Designing a minibinder against UbiX

The target was UbiX from Alphaproteobacteria, annotated as a 3-polyprenyl-4-hydroxybenzoate carboxy-lyase; the sequence used may cover just one domain. Its site combined an exposed strand edge with neighboring helices and loops.

Target sequence: MSAPLTPPRVILGVAGASGAVLALEAARHLQTIGAEIDLVASTAAERTLSEEIGPDAFGALSGMATRCHEIGNIGADIASGSVPVSGMIVAPCSMRSLAAIAHGLDDNLLTRAASVQLKERRGWCC

Starting binder, 64 residues: MYRVLLIFPPPASSGAPSELIFVEVKDVEELRELIDLFREAVERRRRNPRAPLPPRLLIYRRRQ

Co-folded model of the target and the binder:
Amino acid sequence: MSAPLTPPRVILGVAGASGAVLALEAARHLQTIGAEIDLVASTAAERTLSEEIGPDAFGALSGMATRCHEIGNIGADIASGSVPVSGMIVAPCSMRSLAAIAHGLDDNLLTRAASVQLKERRGWCC
Amino acid sequence: MYRVLLIFPPPASSGAPSELIFVEVKDVEELRELIDLFREAVERRRRNPRAPLPPRLLIYRRRQ
Repeated sequence: MSAPLTPPRVILGVAGASGAVLALEAARHLQTIGAEIDLVASTAAERTLSEEIGPDAFGALSGMATRCHEIGNIGADIASGSVPVSGMIVAPCSMRSLAAIAHGLDDNLLTRAASVQLKERRGWCC
Repeated sequence: MYRVLLIFPPPASSGAPSELIFVEVKDVEELRELIDLFREAVERRRRNPRAPLPPRLLIYRRRQ
């Protein structure tokens, strides 16, 4: 009998790339499956959400999240790997953030969390 | 314009879900740059079949 006492916990990272609607689509899907959402959004992402969708878009996204984290807070528990998460989605990802993730550069919470998740599971970091 | 879904498979024995990254790419030059970021992982896998699998890239062309 599967009786999960804790819902899946998923990091949703949002960079300031075009396609901000992908963040809302991802958040809605995660809510539908009952996941807890740890949102990490850059200030560039807040701006892109406002420009592409509307002035209330970031507030709507934040309201879907279980926890909102400040992108500059590298000390967050999700960046250390001390809190088990079920997965990570970055939507949208900028090319800059993708390059940082690919190279294991931990310059903010989003790239640190991605590096930890990928490194522990994949041995990806080079 | 393209949308690219990168799928990072979990280790085979883990049972964990895949990690997903979505990127919108405006042109072929950016698409090549994206592919090049993971070229080292592909080369490593080619030389050593026991190395971690590189991410799968699903590339969608948007009408624009």

The binder's second strand paired with the target's backbone at Met88, Val90 and Cys93, while its helix lay against target Met95, Leu98, Ala99 and Ala102. All structures and outcomes here were computed, and none was checked by experiment. Each round added binder mutations to the parent, meaning the best design so far, and was compared with it.

Round 1. Ile21→Met, Leu37→Ser, Arg44→Leu and Leu53→Arg ranked worse and were dropped. The variant could not be placed reliably on the target. In the parent, strand residue Ile21 had packed against target Cys93 and Leu98, and helix residue Leu37 against target Ala99. A small, polar serine probably covered that greasy surface poorly.

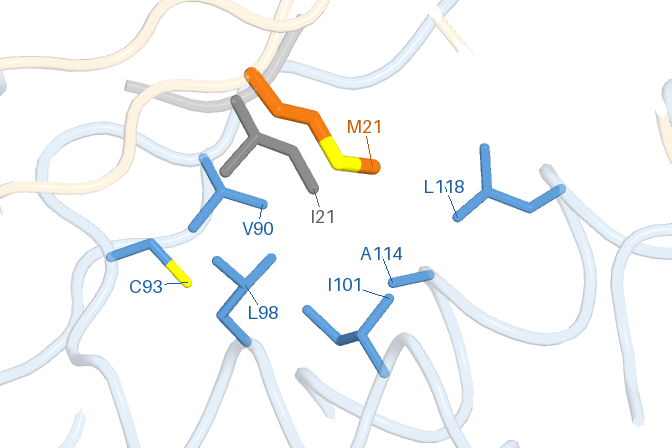
Ile21→Met on the parent's pose near target Cys93 and Leu98, with the old side chain gray, the new one orange and target residues blue. Each close-up shows one of several predicted models, with close polar atoms joined by dashes; the discussion ignores those that don't recur across predictions.

Round 2. Pro17→Tyr, Leu20→Met, Phe22→Ile and Leu34→Phe were predicted to be damaging, so the parent stayed. All four positions had touched the target: Pro17 at its Ser86, Leu20 and Phe22 along its strand, and Leu34 at its Met95 and Leu98. Reshaping them together may have spoiled the fit, but no dependable model emerged to show how.

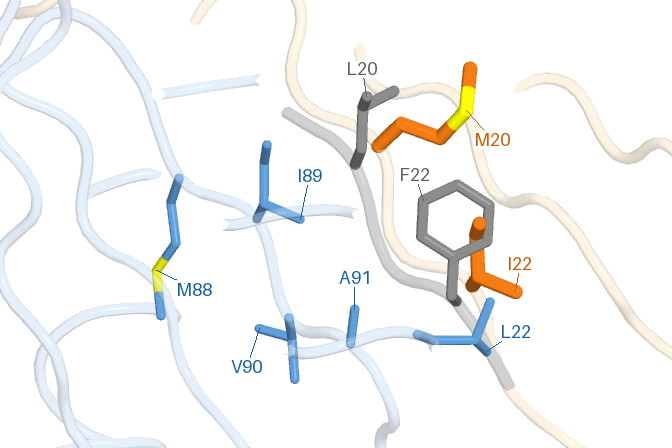
Phe22→Ile and Leu20→Met on the parent's pose, beside target Ile89, Val90 and Ala91.

Round 3. With Val23→Tyr, Glu30→Gln, Arg44→Trp and Leu53→Asp, predicted affinity was lower, and the set was discarded. The binding mode became uncertain. Only Val23 had made a firm contact, with target Met95, and a rigid tyrosine ring may have fitted that spot badly.

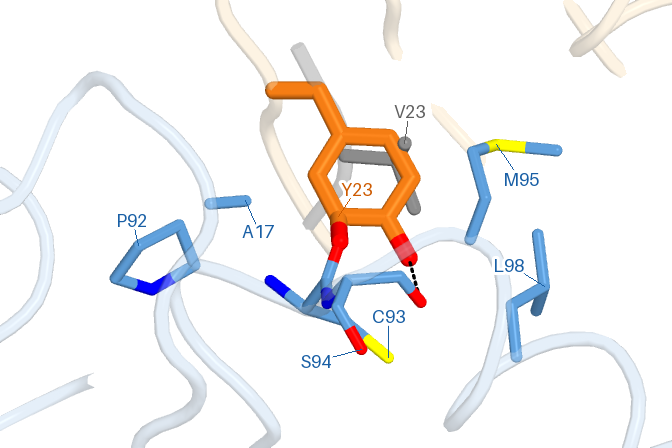
Val23→Tyr near target Cys93, Met95 and Leu98.

Round 4. Glu33→Pro, Phe38→Ile, Arg44→Leu and Leu53→Tyr were computed to be unfavorable and were not kept. No clear pose resulted. Proline lacks a backbone NH and could have disrupted the binder's helix, while isoleucine removed the ring that had rested on target Leu98 and Ala102.

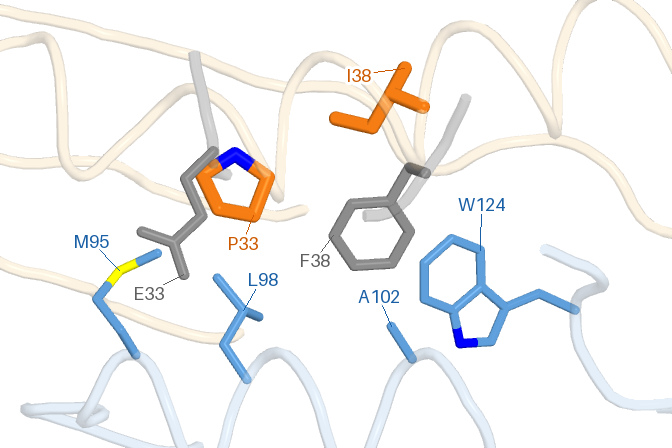
Phe38→Ile and Glu33→Pro with target Met95, Leu98 and Ala102.

Round 5. Glu24→Ile with Glu40→Ala ranked worse, leaving the parent unchanged. Glu24, on the binder's strand, had hydrogen-bonded to target Ser18 and the backbone of target Gly19, which an isoleucine side chain cannot do. Glu40 had no lasting contact, so those bonds were the likelier loss, although the variant's placement was unresolved.

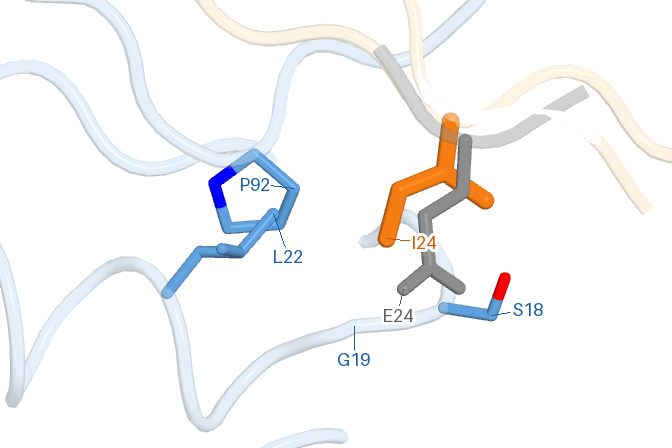
Glu24→Ile on the parent's pose, next to target Ser18 and Gly19.

Round 6. Predicted affinity was lower for Phe22→Leu, Val23→Arg, Glu24→Thr and Leu37→Phe, and the parent was retained. The model found no convincing arrangement. Arginine put a charge where valine had met target Met95, and threonine may have been too short to replace glutamate's hydrogen bonds.

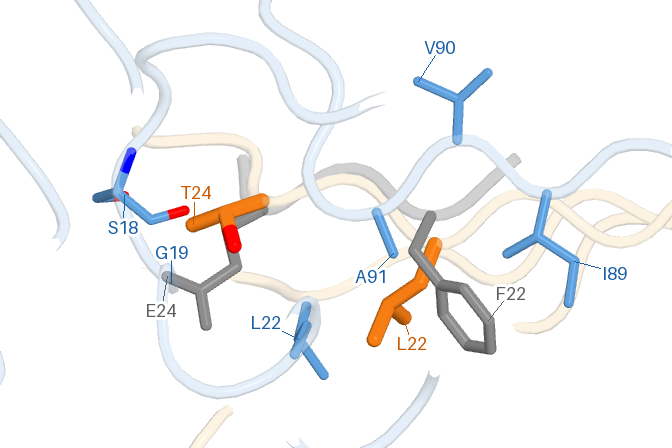
Phe22→Leu and Glu24→Thr on the parent's pose, with target Ser18, Gly19, Ile89 and Ala91.

Round 7. Arg3→Lys, Pro17→Ala, Leu20→Lys and Arg44→Leu were predicted to be damaging and were set aside. The complex was poorly defined. Binder Arg3 and Pro17 had touched target Leu22 and Ser86, respectively. Lysine at 20 could in principle keep the backbone pairing, but its charge seemed a poor match for leucine's neighbor, target Ile89.

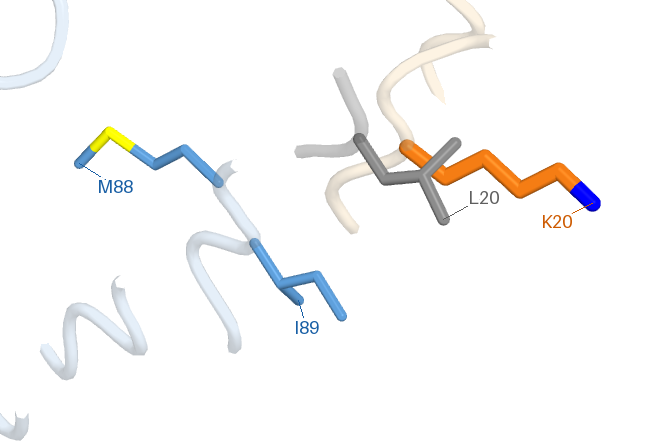
Leu20→Lys on the parent's pose, beside target Met88 and Ile89.

Round 8. Val23→Ile and Leu37→Phe ranked worse and went no further. Both kept hydrophobic character while adding bulk, near target Met95 and Ala99 respectively. Shape may therefore have mattered, but without a trustworthy pose the cause stayed open.

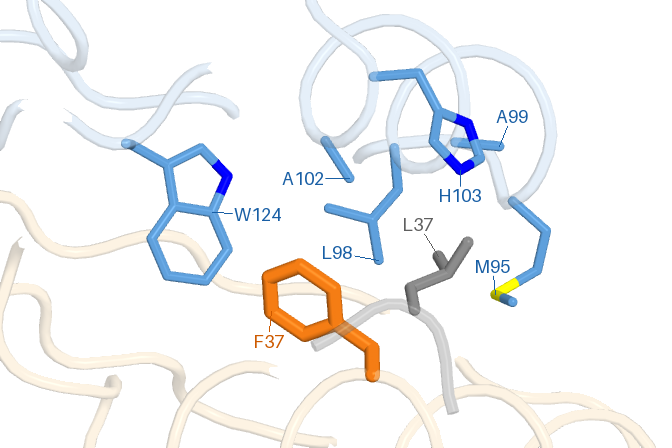
Leu37→Phe among target Met95, Leu98, Ala99 and Ala102.

Round 9. Ala16→Leu, Arg45→Tyr, Arg47→His and Arg50→Tyr ranked far better, and this variant became the parent. None of the old residues had held a stable contact. Tyr45, on the binder's helix, now packed against target Ile101, Ser115, Leu118 and Lys119 and hydrogen-bonded to the backbone of target Ile101. In the loops, His47 met target Arg122, Leu16 only brushed the target, and Tyr50 stayed free. The binder also shifted: its Phe38 left the interface, its Glu40 bonded to target His103, and its Glu19 to the backbone of target Leu118. Aromatic packing plausibly helped, as might removing positive charge near the target's Lys119 and Arg122.

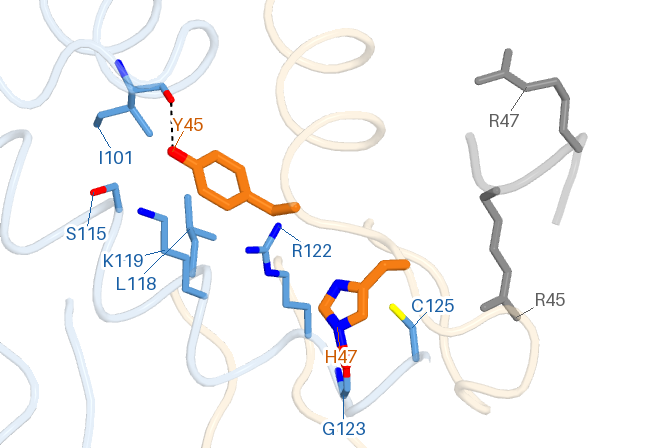
Arg45→Tyr and Arg47→His, with the old binder laid onto the new pose, near target Ile101, Leu118, Lys119 and Arg122.

Round 10. Leu34→Ile, Glu40→Met, Ala41→Phe and Tyr45→Lys were computed to be strongly unfavorable and were rejected. Ile34, Met40 and Phe41 each reached more of the target's helix, but Met40 gave up the bond to target His103, and Lys45 kept none of tyrosine's contacts. Losing that ring probably outweighed the added packing.

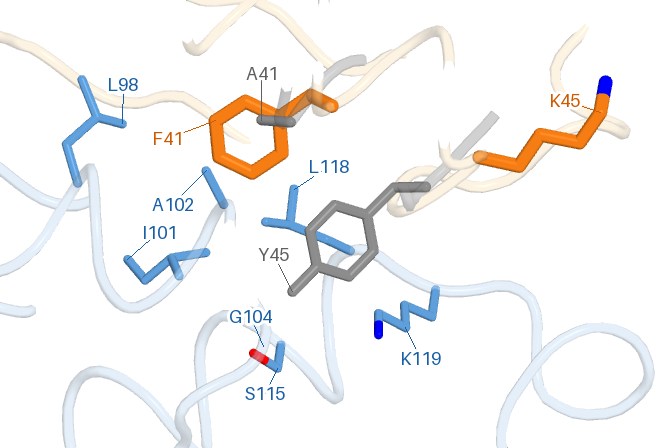
Tyr45→Lys and Ala41→Phe with target Leu98, Ile101, Ala102, Leu118 and Lys119.

Round 11. Predicted affinity was much lower with Phe8→His, Ser18→Phe, Ala41→Gly and Arg44→Tyr, so none was kept. The binder had no reliable position. Its Phe8 had covered target Leu118, its Ala41 target Ala102, and its Arg44 target His103 and Gly104. Histidine is more polar than phenylalanine and glycine destabilizes helices, so either could have weakened this face.

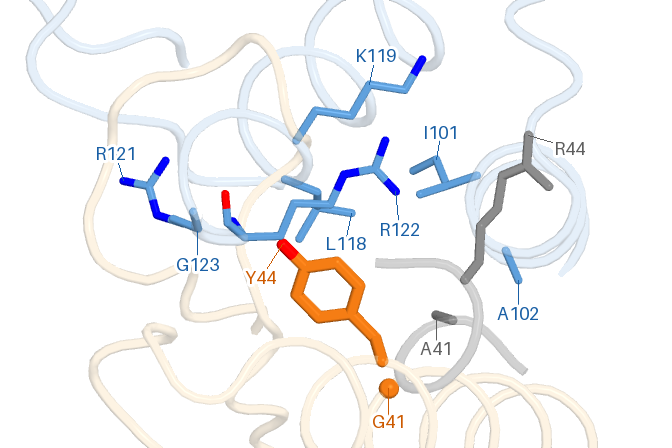
Arg44→Tyr and Ala41→Gly on the parent's pose, near target Ile101, Ala102 and Arg122.

Round 12. Pro17→Arg, Glu19→Asp, Glu30→Asp and His47→Phe ranked far worse and were abandoned. The docking was again ambiguous. Arginine at loop position 17 would have brought like charge toward target Arg121, and the shorter aspartate may have lost Glu19's reach to target Met88 and Leu118.

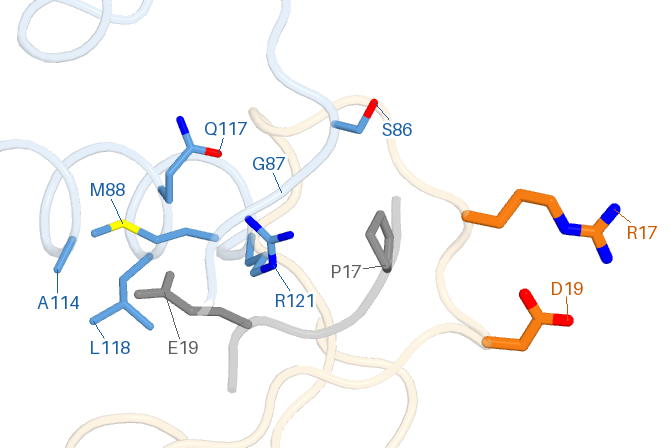
Glu19→Asp and Pro17→Arg on the parent's pose, with target Ser86, Met88, Leu118 and Arg121.

Round 13. The charge reversals Arg3→Glu and Glu33→Lys were computed to be unfavorable, and the parent stood. Helix position 33 grazed target Met95 both before and after. Glu3, on the binder's first strand, lost arginine's packing against target Leu22, suggesting that the longer side chain had been useful.

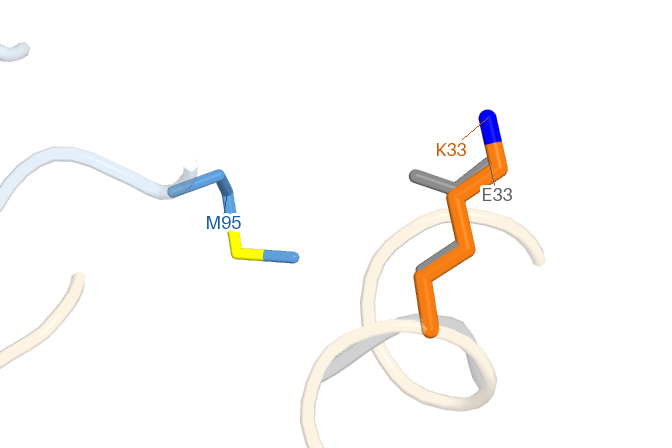
Glu33→Lys beside target Met95.

Round 14. Glu19→Leu and Phe22→Ile were predicted to be advantageous, and both were carried forward. Leu19 gave up a hydrogen bond but packed against target Met88, Ala114 and Leu118, a nonpolar patch that seemed better suited to leucine. Ile22 lost target Ile89 while keeping target Ala91 and the backbone pairing. Binder Leu20 packed on target Ile89, and binder Ser18 extended the pairing with target Met88. Phe22→Ile had also appeared in round 2, a reminder that a group's result need not describe each member.

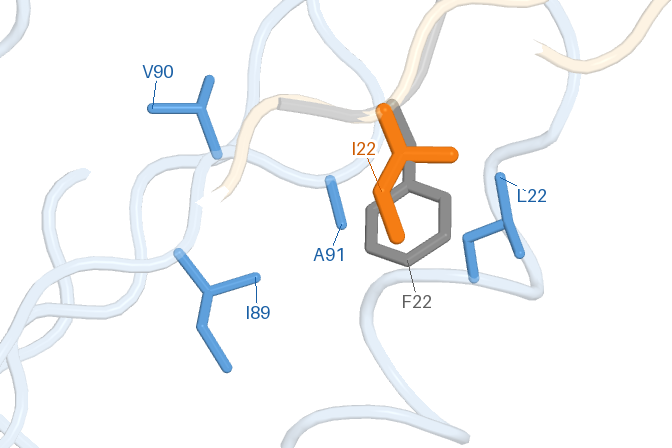
Phe22→Ile with target Leu22, Ile89, Val90 and Ala91.

Round 15. Pro17→Ala, Leu19→Ile, Leu37→Phe and Arg46→Ala gave lower predicted affinity and were not adopted. Ile19 traded target Ala114 for Gln117, while Phe37 gained target Met95 and His103 but lost Ala102. Ala17 gained a backbone bond to target Arg121, and binder Ser18 lost its bond to target Gln117. These mixed exchanges did not clearly explain the result.

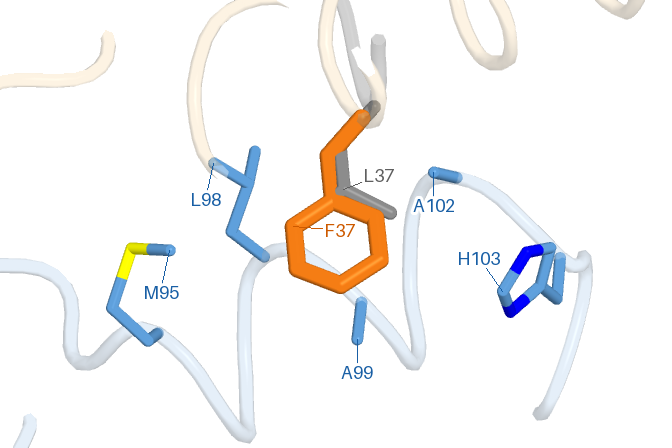
Leu37→Phe against target Met95, Leu98, Ala99 and His103.

Round 16. Leu6→Tyr, Phe8→Ile, Pro11→Leu and Leu16→Asn were predicted to be severely damaging and were dropped. Tyr6 and Ile8 still reached target Leu98 and Leu118, respectively, and Leu11 gained a backbone bond to target Arg121. Asn16, however, lost leucine's contact with target Pro8. That hardly accounted for so large a fall, and altered packing within the binder may have contributed.

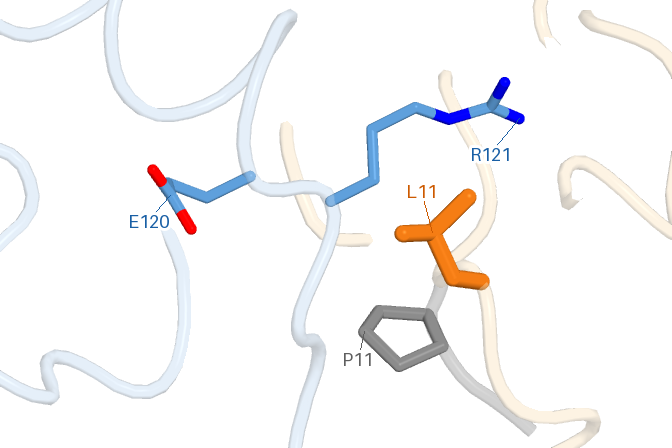
Pro11→Leu, with the old binder laid onto the new pose, near target Glu120 and Arg121.

Round 17. Pro10→Gly, Val23→Met, Glu40→Arg and Ala41→Ile ranked better and formed the next parent. Valine had only skimmed the target, whereas flexible Met23 settled against its Cys93, Ser94, Met95 and Leu98. Ile41 extended alanine's contact with target Ala102 to Ile101 and Leu118. Arg40 lay along target Ala102 and His103 without glutamate's hydrogen bond, and Gly10 was marginal. Fuller hydrophobic packing was the likely benefit.

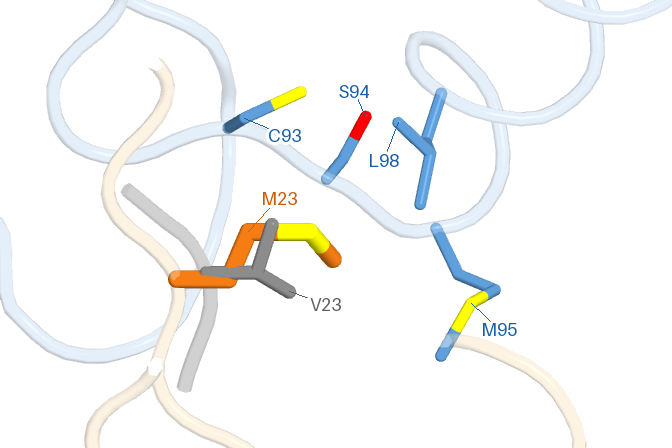
Val23→Met against target Cys93, Ser94, Met95 and Leu98.

Round 18. Leu16→Thr, Leu20→Arg, Glu30→Arg and Leu37→Glu were computed to be highly unfavorable, so the parent was kept. No credible complex was predicted. Binder Leu20 had packed on target Ile89, and binder Leu37 on target Met95, Leu98, Ala99 and Ala102. Burying charges against those nonpolar surfaces was probably costly.

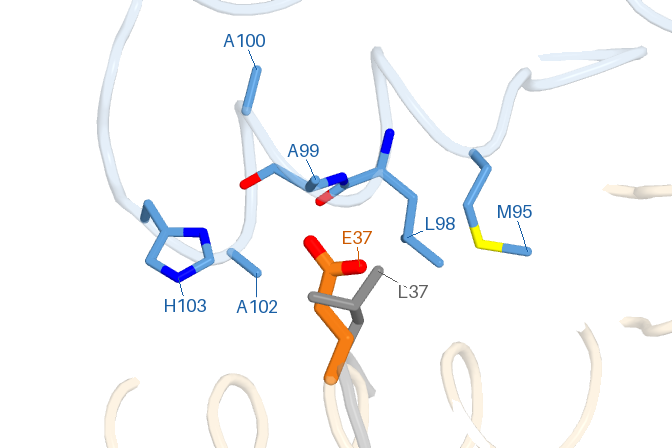
Leu37→Glu on the parent's pose, facing target Met95, Leu98, Ala99 and Ala102.

The best design came from round 17 and included the mutations from rounds 9 and 14. It ranked far better than the start, with a confidently predicted interface.

Final sequence: MYRVLLIFPGPASSGLPSLLIIMEVKDVEELRELIDLFRRIVERYRHNPYAPLPPRLLIYRRRQ

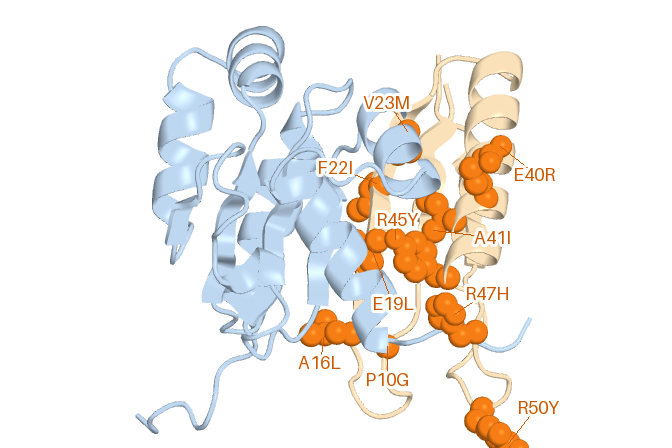
The final complex, with the target pale blue, the binder pale orange and side chains that differ from the start as orange spheres.

Mutations always came in groups, so preferences at single positions remained inferences. The predictions favored a binder strand whose positions 18, 20 and 22 paired with the backbone of target Met88, Val90 and Cys93. Its side chains were best mostly nonpolar: Leu19 against target Met88, Ala114 and Leu118, Leu20 against target Ile89, Ile22 against target Leu22 and Ala91, and Met23 against target Met95 and Leu98. Binder Ser18 and Glu24 supplied polar bonds at either end.

On the binder's helix, the models favored Leu37 and Ile41 over the target surface from Met95 to Ala102, and aromatic Tyr45 against target Leu118, Lys119 and Trp124. Binder Phe8 shared that Leu118 and Trp124 patch, while Leu6 covered target Leu98. The changes to avoid, by these predictions, were charges at binder positions 20, 23 and 37, lysine at 45, serine or phenylalanine at 37, and proline within the helix. Extra contacts alone did not ensure a better rank; the favored designs filled nonpolar patches while keeping the strand paired.